# A minibinder at the surface of a Prevotella methyltransferase

The starting design was a 66-residue minibinder that laid a helix and an acidic loop against methylated-DNA--protein-cysteine methyltransferase, a DNA repair protein, from Prevotella. All structures and binding outcomes described here were computed, and none came from an experiment.

Target sequence: MRFRHYVSPVGPLLIAADNDVLAYCLWEDVPDTAWPAHWTEDRDRQCRLLSETCRQLDEYFSGERETFRLPVRLAGTVFQRRVWDTLTRIPYGRTVTYKELARQTGNAKAARAAGNANRRNPLMIILPCHRVVGSNGETGGYAGGTDRKIWLLEHERCSHGGRTATEETP

Starting design: GPKVYSFLIPIDDYDDDDDELTEEELLIESEVFKYDNGIDGNFSVTASKDPDNPKYYLAVLIEVDQ

Structure prediction before any mutation:
């Protein structure tokens, strides 16, 4: 596993790739971001996938990118992978409830389990777990903290509203 | 004797009216727990509300096939 530190406007992300697939994009300043000591930092910037990931993240945070085009590999249970795959279908600047997420994963009675899987998303930003919210107007939980979730949602609303006539540039 | 594990399942952080843990959700969460801990084998699983914290179910896995 090769990794880099990415500095975002709202804090540090660790991005990690295994050969030709992105495996992690995680907030570094939360308890669950510990990674194995044998991972190798890409100090010489030789991993093209990590460089491309950084470029797409730059475009996302500048408001120029709405969707990610990266090869990913998700490790988890079958249910977890279904939830994480479903996240990719939530449009930029839009939200769904935890109940709707569960319905879209094929199990409308599993909103709690879907919310728990959403919180364990291995690819923050890239899989848009921040777009899943409570139906009562609350943001719900977020692995990076609720302030960061609010920021991401507002960023997408402002950028989406200002770009209604503009296409995303690679 | 048989292996026994316990873990907590949050009851309701995200729903408007769906506050009851379903049997399917119990199985889903137990698979996550087993995956995370590298646990193999056949288990029965039960859950009850945590009497000290009503925001959680206490789930118990008990190995079968002794």
């Amino acid at each position: 596993m090769r990794f880099r530190h990415y500095v975002s406007p709202v804090g540090p992300l660790l991005i990690a790739a295994d050969n030709d697939v992105l495996a992690y994009c995680l907030w570094e300043d939360v308890p669950d971001t510990a990674w194995p000591a044998h991972w190798t930092e890409d100090r010489d910037r030789q991993c093209r996938l990590l460089s491309e990931t950084c470029r797409q993240l730059d475009e996302y945070f500048s408001g120029e990118r709405e969707t990610f085009r990266l090869p990913v590999r998700l490790a988890g249970t079958v249910f977890q992978r279904r939830v994480w795959d479903t996240l990719t279908r939530i449009p930029y600047g839009r939200t769904v409830t935890y109940k709707e997420l569960a319905r879209q994963t094929g199990n409308a009675k599993a909103a709690r389990a879907a919310g728990n899987a959403n919180r364990r998303n291995p690819l923050m930003i890239i899989l848009p777990c921040h777009r899943v919210v409570g139906s009562n107007g609350e943001t719900g939980g977020y692995a990076g903290g609720t302030d960061r979730k609010i920021w991401l949602l507002e960023h997408e609303r402002c950028s989406h509203g200002g770009r209604t006539a503009t296409e995303e540039t690679p | 004797g048989p292996k026994v594990y316990s873990f907590l399942i949050p009851i309701d952080d995200y729903d408007d009216d769906d506050d009851e843990l379903t049997e399917e959700e119990l199985l889903i969460e137990s698979e996550v727990f087993k995956y995370d801990n590298g646990i193999d084998g056949n288990f029965s699983v039960t859950a009850s509300k945590d009497p000290d914290n009503p925001k959680y179910y206490l789930a118990v896995l008990i190995e079968v096939d002794q």

Below, residues numbered 75 or higher belong to the target, and the rest to the binder. On the binder's helix, Glu25 formed a salt bridge with Arg112 and hydrogen-bonded to the backbone of Arg112 and Ala113. Ile28, Glu29, Val32 and Tyr35 followed along the same face, and Asp36 paired with Arg120. The preceding loop reached Tyr98, Arg112, Gly115, Arg119 and Ser135.

Each candidate was built from the best design so far, called the reference, and compared with it.

## Candidate 1

In p.Ile9Ala/p.Asp18Glu/p.Tyr35Asp, strand residue Ile9 and loop residue Asp18 had only grazed Arg112, whereas Tyr35 had lain against the target's Ala75, Gly76 and Thr77. Predicted binding was impaired.

Asp35 kept only Thr77, and neither Ala9 nor Glu18 held a lasting contact. A short carboxylate probably covered this target loop less well than a ring, although the three changes were not separated.

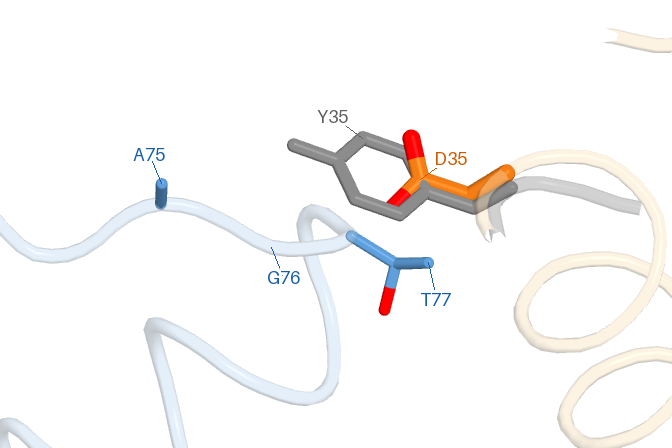
The p.Tyr35Asp site beside Ala75, Gly76 and Thr77, with the old side chain gray, the new one orange and target residues blue. In every panel, a dashed line is a polar contact in that particular model; a bond that most other predictions lack is treated as absent in the text.

## Candidate 2

The substitutions p.Glu29Thr/p.Glu31Asp/p.Tyr35Phe all fell in the helix. Glu29 had touched Ala113 and hydrogen-bonded to Asn116, Glu31 had brushed Thr77, and Tyr35 had covered Ala75 through Thr77. Once they were introduced, the modelled interaction weakened greatly.

The binder could not be placed reliably, so no contacts explain the loss. Threonine and aspartate both favour helices less than glutamate does, which may have contributed.

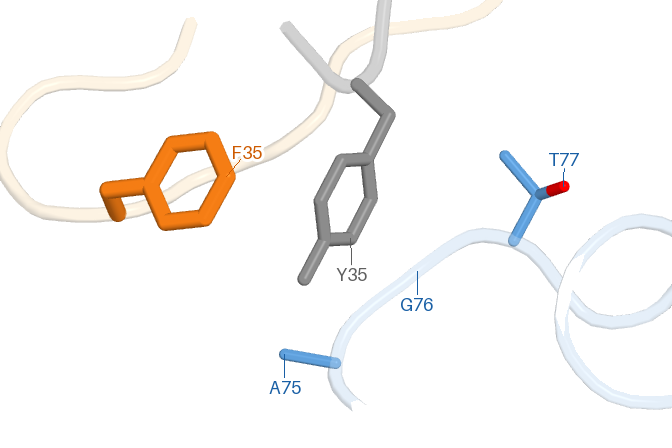
The p.Tyr35Phe site, overlaid on the earlier design's pose, with target Ala75, Gly76 and Thr77.

## Candidate 3

Before p.Asp16Ala/p.Glu29Phe/p.Val32Ile, loop residue Asp16 had hydrogen-bonded to Ser135. On the helix, Glu29 had met Ala113 and Asn116, and Val32 had rested on Gln80. The computed call was that binding went up, and this candidate became the reference.

Phe29 lay against Ala113 and Asn116 without the former hydrogen bond, Ile32 additionally reached Thr77, and Ala16 met Arg112. Asp15 engaged Ser135, while Asp13 lost its salt bridge to Arg119. Fuller nonpolar packing and a resettled loop plausibly outweighed the lost polar contacts.

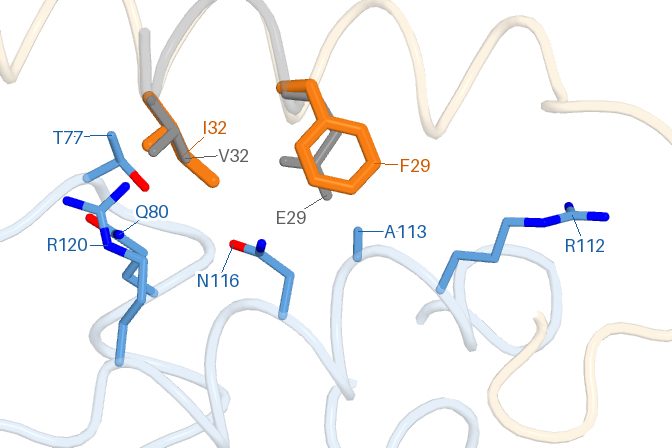
The p.Glu29Phe/p.Val32Ile sites among target Thr77, Gln80, Ala113 and Asn116.

## Candidate 4

With p.Leu21Gln/p.Glu24Gln/p.Tyr35Asn, amides replaced loop residue Leu21, which had skimmed Arg112, helix residue Glu24, loosely near Asn107 and Lys109, and Tyr35, which now also hydrogen-bonded to the Gly76 backbone. Interaction with the target was predicted to be strongly disfavoured.

Gln21 gained a hydrogen bond to the Lys109 backbone, but Asn35 touched only Thr77, and Asp18 lost its backbone bond to Arg112. As with aspartate earlier, removing the ring at position 35 was a likely cost.

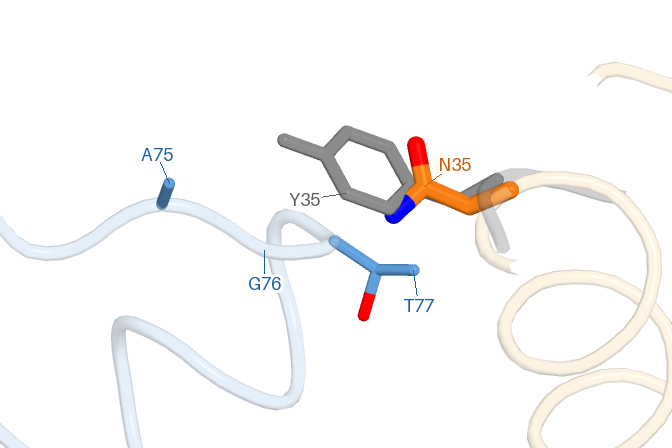
The p.Tyr35Asn site facing target Ala75, Gly76 and Thr77.

## Candidate 5

The set p.Asp18Pro/p.Leu21Ile/p.Tyr57Phe altered Asp18, whose backbone had bonded to Arg112, Leu21, at that arginine's edge, and Tyr57, a strand residue without a consistent contact. In the model, it performed better than the reference and was carried forward.

All three new residues merely grazed Arg112, whose backbone partner shifted from position 18 to Asp17. The Asp17 salt bridge to Lys99 and the Tyr35 contact with Ala75 disappeared. These contacts do not explain the gain, though proline may have restrained the loop in a useful shape.

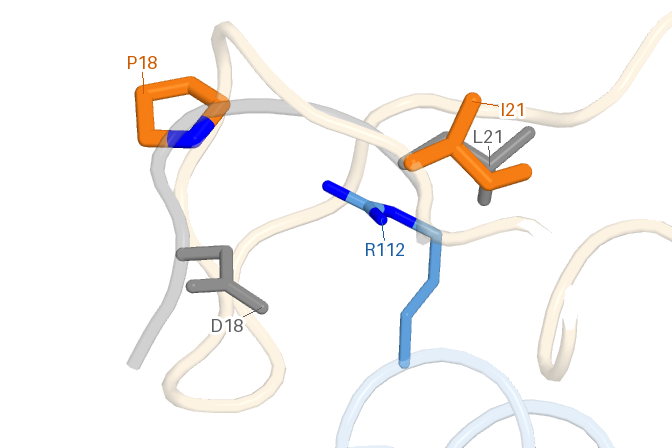
The p.Asp18Pro/p.Leu21Ile sites near target Arg112, with the old binder overlaid on the new pose.

## Candidate 6

Three acids were replaced in p.Asp17Asn/p.Glu24Phe/p.Asp36Asn. The Asp17 backbone had bonded to Arg112, Glu24 had brushed Asn107, and Asp36 had paired with Arg120. Binding, as modelled, was impaired.

Asn17 preserved the backbone bond and Phe24 settled against Asn107 and Ala110, but Asn36 held no partner. The added packing apparently could not offset a lost salt bridge and less negative charge against this basic surface.

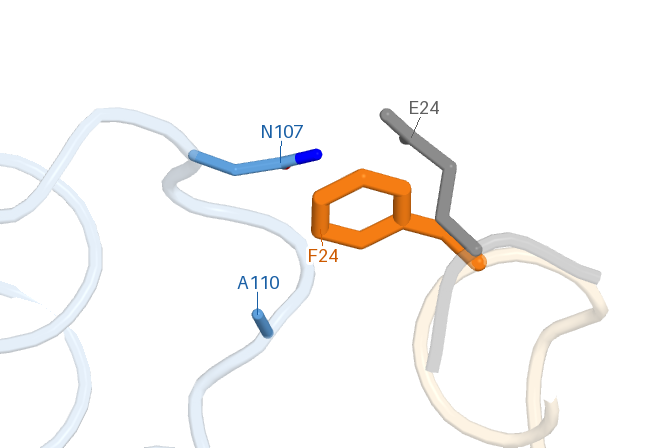
The p.Glu24Phe site beside target Asn107 and Ala110.

## Candidate 7

In p.Ile11Phe/p.Glu24Asn/p.Tyr35Phe, loop residue Ile11 had offered its backbone to Arg112, Glu24 had bordered Asn107, and Tyr35 had lain on Gly76 and Thr77. With these substitutions, the predicted interaction weakened.

Asn24 hydrogen-bonded to Asn107, but Phe11 disengaged. Phe35 covered Ala75 through Thr77 while lacking tyrosine's hydrogen bond to the Gly76 backbone. Either lost bond could have mattered.

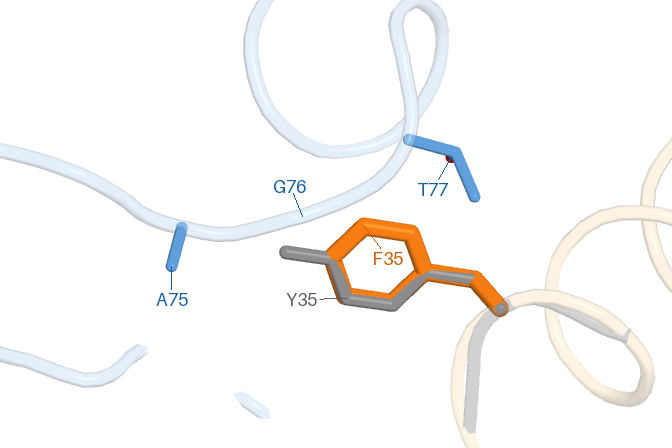
The p.Tyr35Phe site against target Ala75, Gly76 and Thr77.

## Candidate 8

The substitutions p.Glu20Pro/p.Glu25Ser/p.Phe29Tyr surrounded Arg112. Loop residue Glu20 had bonded to it through the backbone, Glu25 had held both its side chain and its main chain, and Phe29 had leaned on it. The prediction was that binding fell sharply.

Tyr29 kept its packing and added a hydrogen bond to the Arg112 backbone, but Pro20 and Ser25 made only glancing contacts. Asp15 also lost its bonds to the Tyr98 and Ser135 backbones. Serine, short and neutral, probably could not perform either of glutamate's roles.

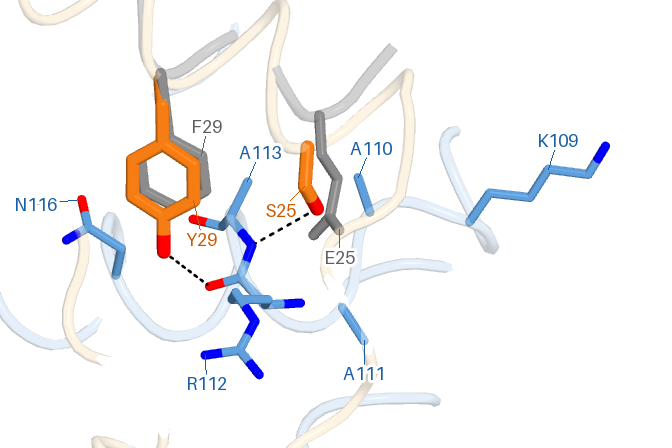
The p.Glu25Ser/p.Phe29Tyr sites with target Lys109 through Ala113 and Asn116.

## Candidate 9

Before p.Asp15Thr/p.Ala16Asp/p.Ile32Tyr, loop residue Asp15 had hydrogen-bonded to the backbones of Tyr98, Lys99 and Ser135. Ala16 had touched Arg112, and Ile32 had met Thr77 and Gln80. Under this variant, interaction was expected to be disfavoured.

Tyr32 reached further, to Phe79, Ala113 and Asn116, and Asp16 paired with Lys99. However, Thr15 lay against Ala111 and Arg112 instead, and Ile11 and Asp17 lost their backbone bonds to Arg112. The loop's hydrogen bonds may have been worth more than the new contacts.

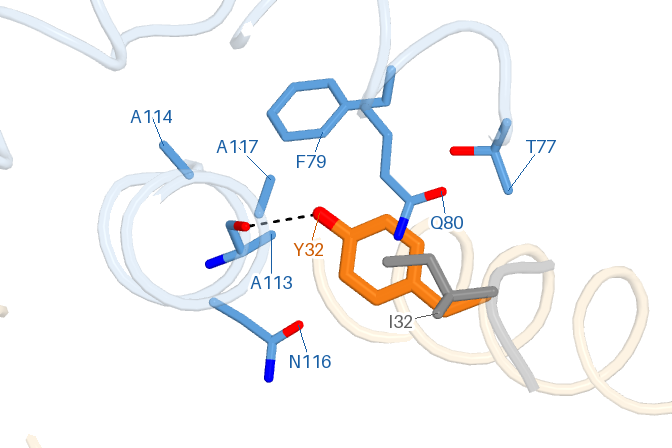
The p.Ile32Tyr site among target Thr77, Phe79, Gln80, Ala113 and Asn116.

## Candidate 10

The set p.Asp15Glu/p.Phe29Glu/p.Ile32Ser lengthened the acid held by Tyr98, Lys99 and Ser135. It also replaced Phe29, which had covered Arg112, Ala113 and Asn116, and Ile32, which had covered Thr77 and Gln80. Its computed performance was far worse than that of the reference.

Glu15 retained the hydrogen bonds, Glu29 bonded to Asn116, and Ser32 bonded to Gln80 and Arg120. The likelier cost was lost helix packing, since polar groups must give up bonds to water and often gain little at an interface.

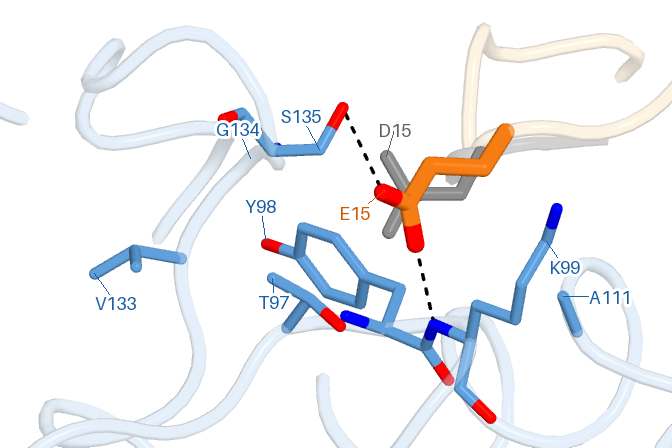
The p.Asp15Glu site with target Tyr98, Lys99, Gly134 and Ser135.

## Candidate 11

In p.Ile11Ser/p.Glu20Gln/p.Glu25Gly, every replaced residue had engaged Arg112, Ile11 and Glu20 through their backbones and Glu25 through its carboxylate. Predicted binding was severely impaired.

No dependable arrangement of the complex emerged. Glycine removed the carboxylate and tends to destabilise helices, making position 25 a plausible but unisolated cause.

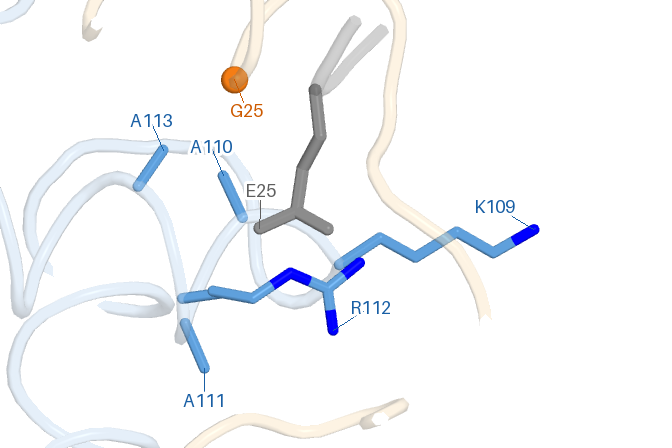
The p.Glu25Gly site beside target Lys109 through Ala113.

## Candidate 12

The substitutions p.Glu20His/p.Glu25Met/p.Phe57Pro replaced two hydrogen-bonding partners of Arg112 and a strand residue that had only skimmed it. Once they were in place, the modelled interaction weakened greatly.

The binder's position was too uncertain for contacts to be read. Methionine has roughly glutamate's reach without its charge, and proline may separately have disturbed the binder's sheet.

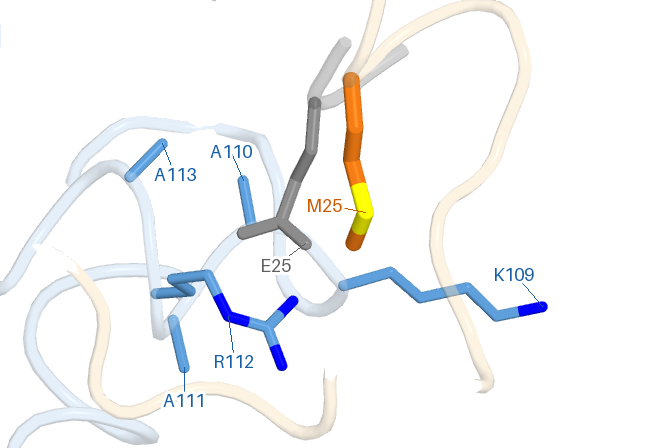
The p.Glu25Met site, overlaid on the earlier design's pose, with target Lys109 through Ala113.

## Candidate 13

Before p.Tyr14His/p.Pro18Asp/p.Phe29Val, loop residue Tyr14 had nestled against Tyr98, Arg112 and Gly115. Pro18 had grazed Arg112, and Phe29 had spanned Arg112, Ala113 and Asn116. The computed call was a steep drop in binding.

His14 kept Tyr98 and Gly115, Val29 kept only Ala113, and Asp18 stayed peripheral. Both smaller side chains had thus withdrawn from Arg112, which also lost its bond to the Glu20 backbone. Thinner packing around the arginine probably contributed, perhaps together with a looser loop.

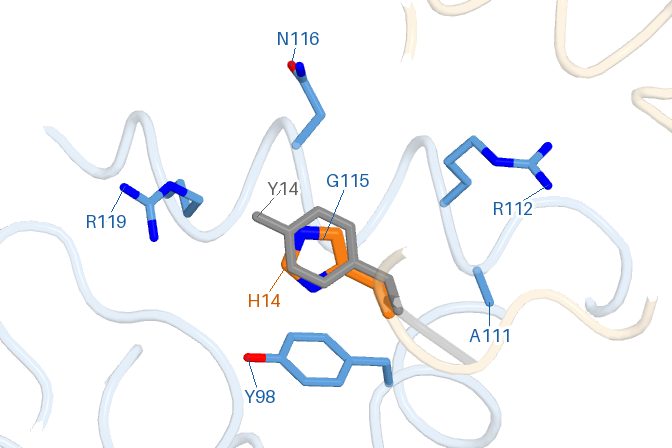
The p.Tyr14His site among target Tyr98, Arg112 and Gly115.

## Candidate 14

The set p.Tyr14Phe/p.Glu31Asp/p.Asp36Pro took the hydroxyl from the ring beside Tyr98, shortened an acid bordering Thr77, and replaced the partner of Arg120. Interaction was predicted to be heavily disfavoured.

Phe14 kept the ring's contacts and added Asn116 and Arg119. Pro36 had no stable partner, Ile32 left Thr77, and Tyr35 lost its bond to Gly76. This cluster of losses suggests that proline distorted the helix locally as well as removing the salt bridge.

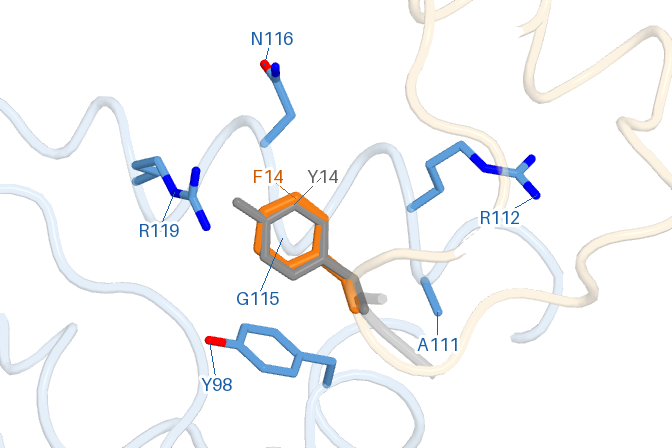
The p.Tyr14Phe site with target Tyr98, Arg112, Gly115, Asn116 and Arg119.

## Candidate 15

In p.Tyr14Phe/p.Asp15Leu/p.Phe29Tyr, both replaced rings had flanked Arg112, and Asp15 had linked Tyr98, Lys99 and Ser135. The variant fared far worse than the reference in the prediction.

Leu15 touched Tyr98, Ala111 and Arg112 without hydrogen bonding, and Phe14 retained only Tyr98. Tyr29 again bonded to the Arg112 backbone. Because Phe14 had packed broadly in candidate 14, its retreat here may have followed from losing the neighbouring carboxylate.

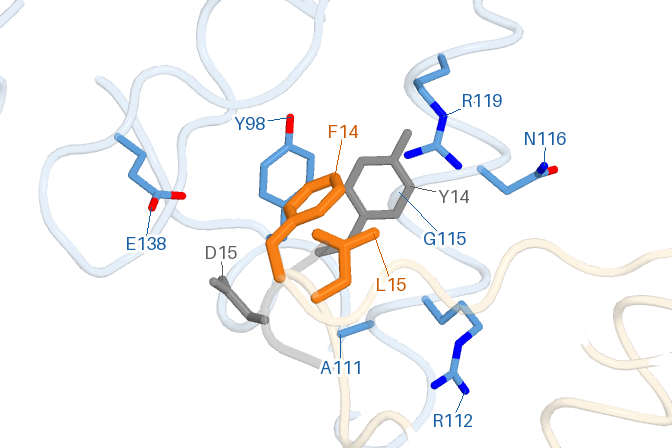
The p.Tyr14Phe/p.Asp15Leu sites near target Tyr98, Ala111, Arg112 and Gly115.

## Candidate 16

The substitutions p.Pro10Asp/p.Tyr14Arg/p.Ala16Leu altered a strand proline at the fringe of Arg112, the ring against Tyr98, Arg112 and Gly115, and an alanine resting on Arg112. Modelled binding was greatly impaired.

The model offered no trustworthy placement. Arg14 might have been repelled by the target's arginines, and Leu16 might have crowded the loop, but neither idea could be checked against contacts.

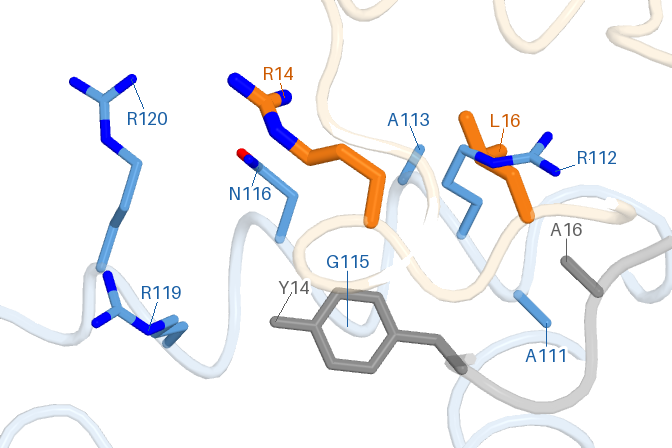
The p.Tyr14Arg/p.Ala16Leu sites, overlaid on the earlier design's pose, with target Arg112, Gly115 and Arg119.

## Candidate 17

Before p.Asp17His/p.Ile21Tyr/p.Glu25Asn, the Asp17 backbone had bonded to Arg112, Ile21 had brushed it, and Glu25 had formed the salt bridge. With these changes, the predicted interaction weakened markedly.

The binder shifted. Asn25 bonded to Asn107 and the Lys109 backbone, His17 disengaged, and Tyr14 left Tyr98 and Arg112. Although Tyr21, Asp13 and Glu20 made new bonds to Arg112, these apparently could not replace the alignment that Glu25 had helped to set.

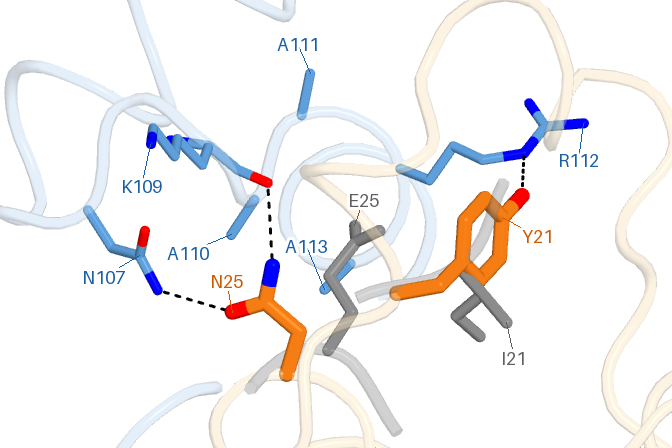
The p.Ile21Tyr/p.Glu25Asn sites beside target Asn107, Lys109 and Arg112.

## The final design

Candidate 5 was the best design overall, with better predicted binding than the start and a confidently modelled interface. It carried p.Asp16Ala/p.Asp18Pro/p.Leu21Ile/p.Glu29Phe/p.Val32Ile/p.Tyr57Phe.

Final sequence: GPKVYSFLIPIDDYDADPDEITEEELLIFSEIFKYDNGIDGNFSVTASKDPDNPKYFLAVLIEVDQ

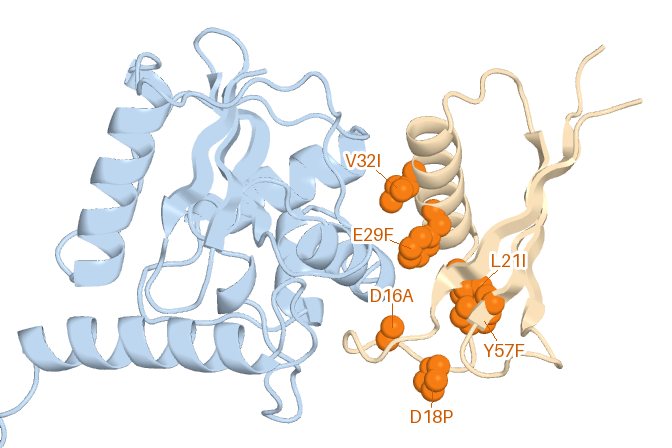
The whole final complex, with the target pale blue, the binder pale orange and side chains that differ from the start as orange spheres.

## What this target wants from a binder

Because substitutions always came in groups, preferences at single positions remain inferences. Above all, the predictions favour surrounding the target's Arg112, with glutamate at binder position 25 and backbone hydrogen bonds from loop positions 11, 17 and 20. Every candidate that replaced Glu25 fared far worse.

Along the binder's helix, they favour nonpolar bulk, as in Phe29 and Ile32, beside Ile28, which was never varied. Tyrosine at 35 suits the target's Gly76 and Thr77, and aspartate at 36 complements Arg120. In the binder's loop, they favour tyrosine at 14 and a carboxylate at 15 directed at the Tyr98, Lys99 and Ser135 backbones, with Ala16 and Pro18 as possible supports.

The predictions argue against small or polar replacements for the packing residues, proline or glycine in the helix, and removing engaged acids or adding positive charge near the target's arginines. New contacts elsewhere repeatedly failed to make up for such changes.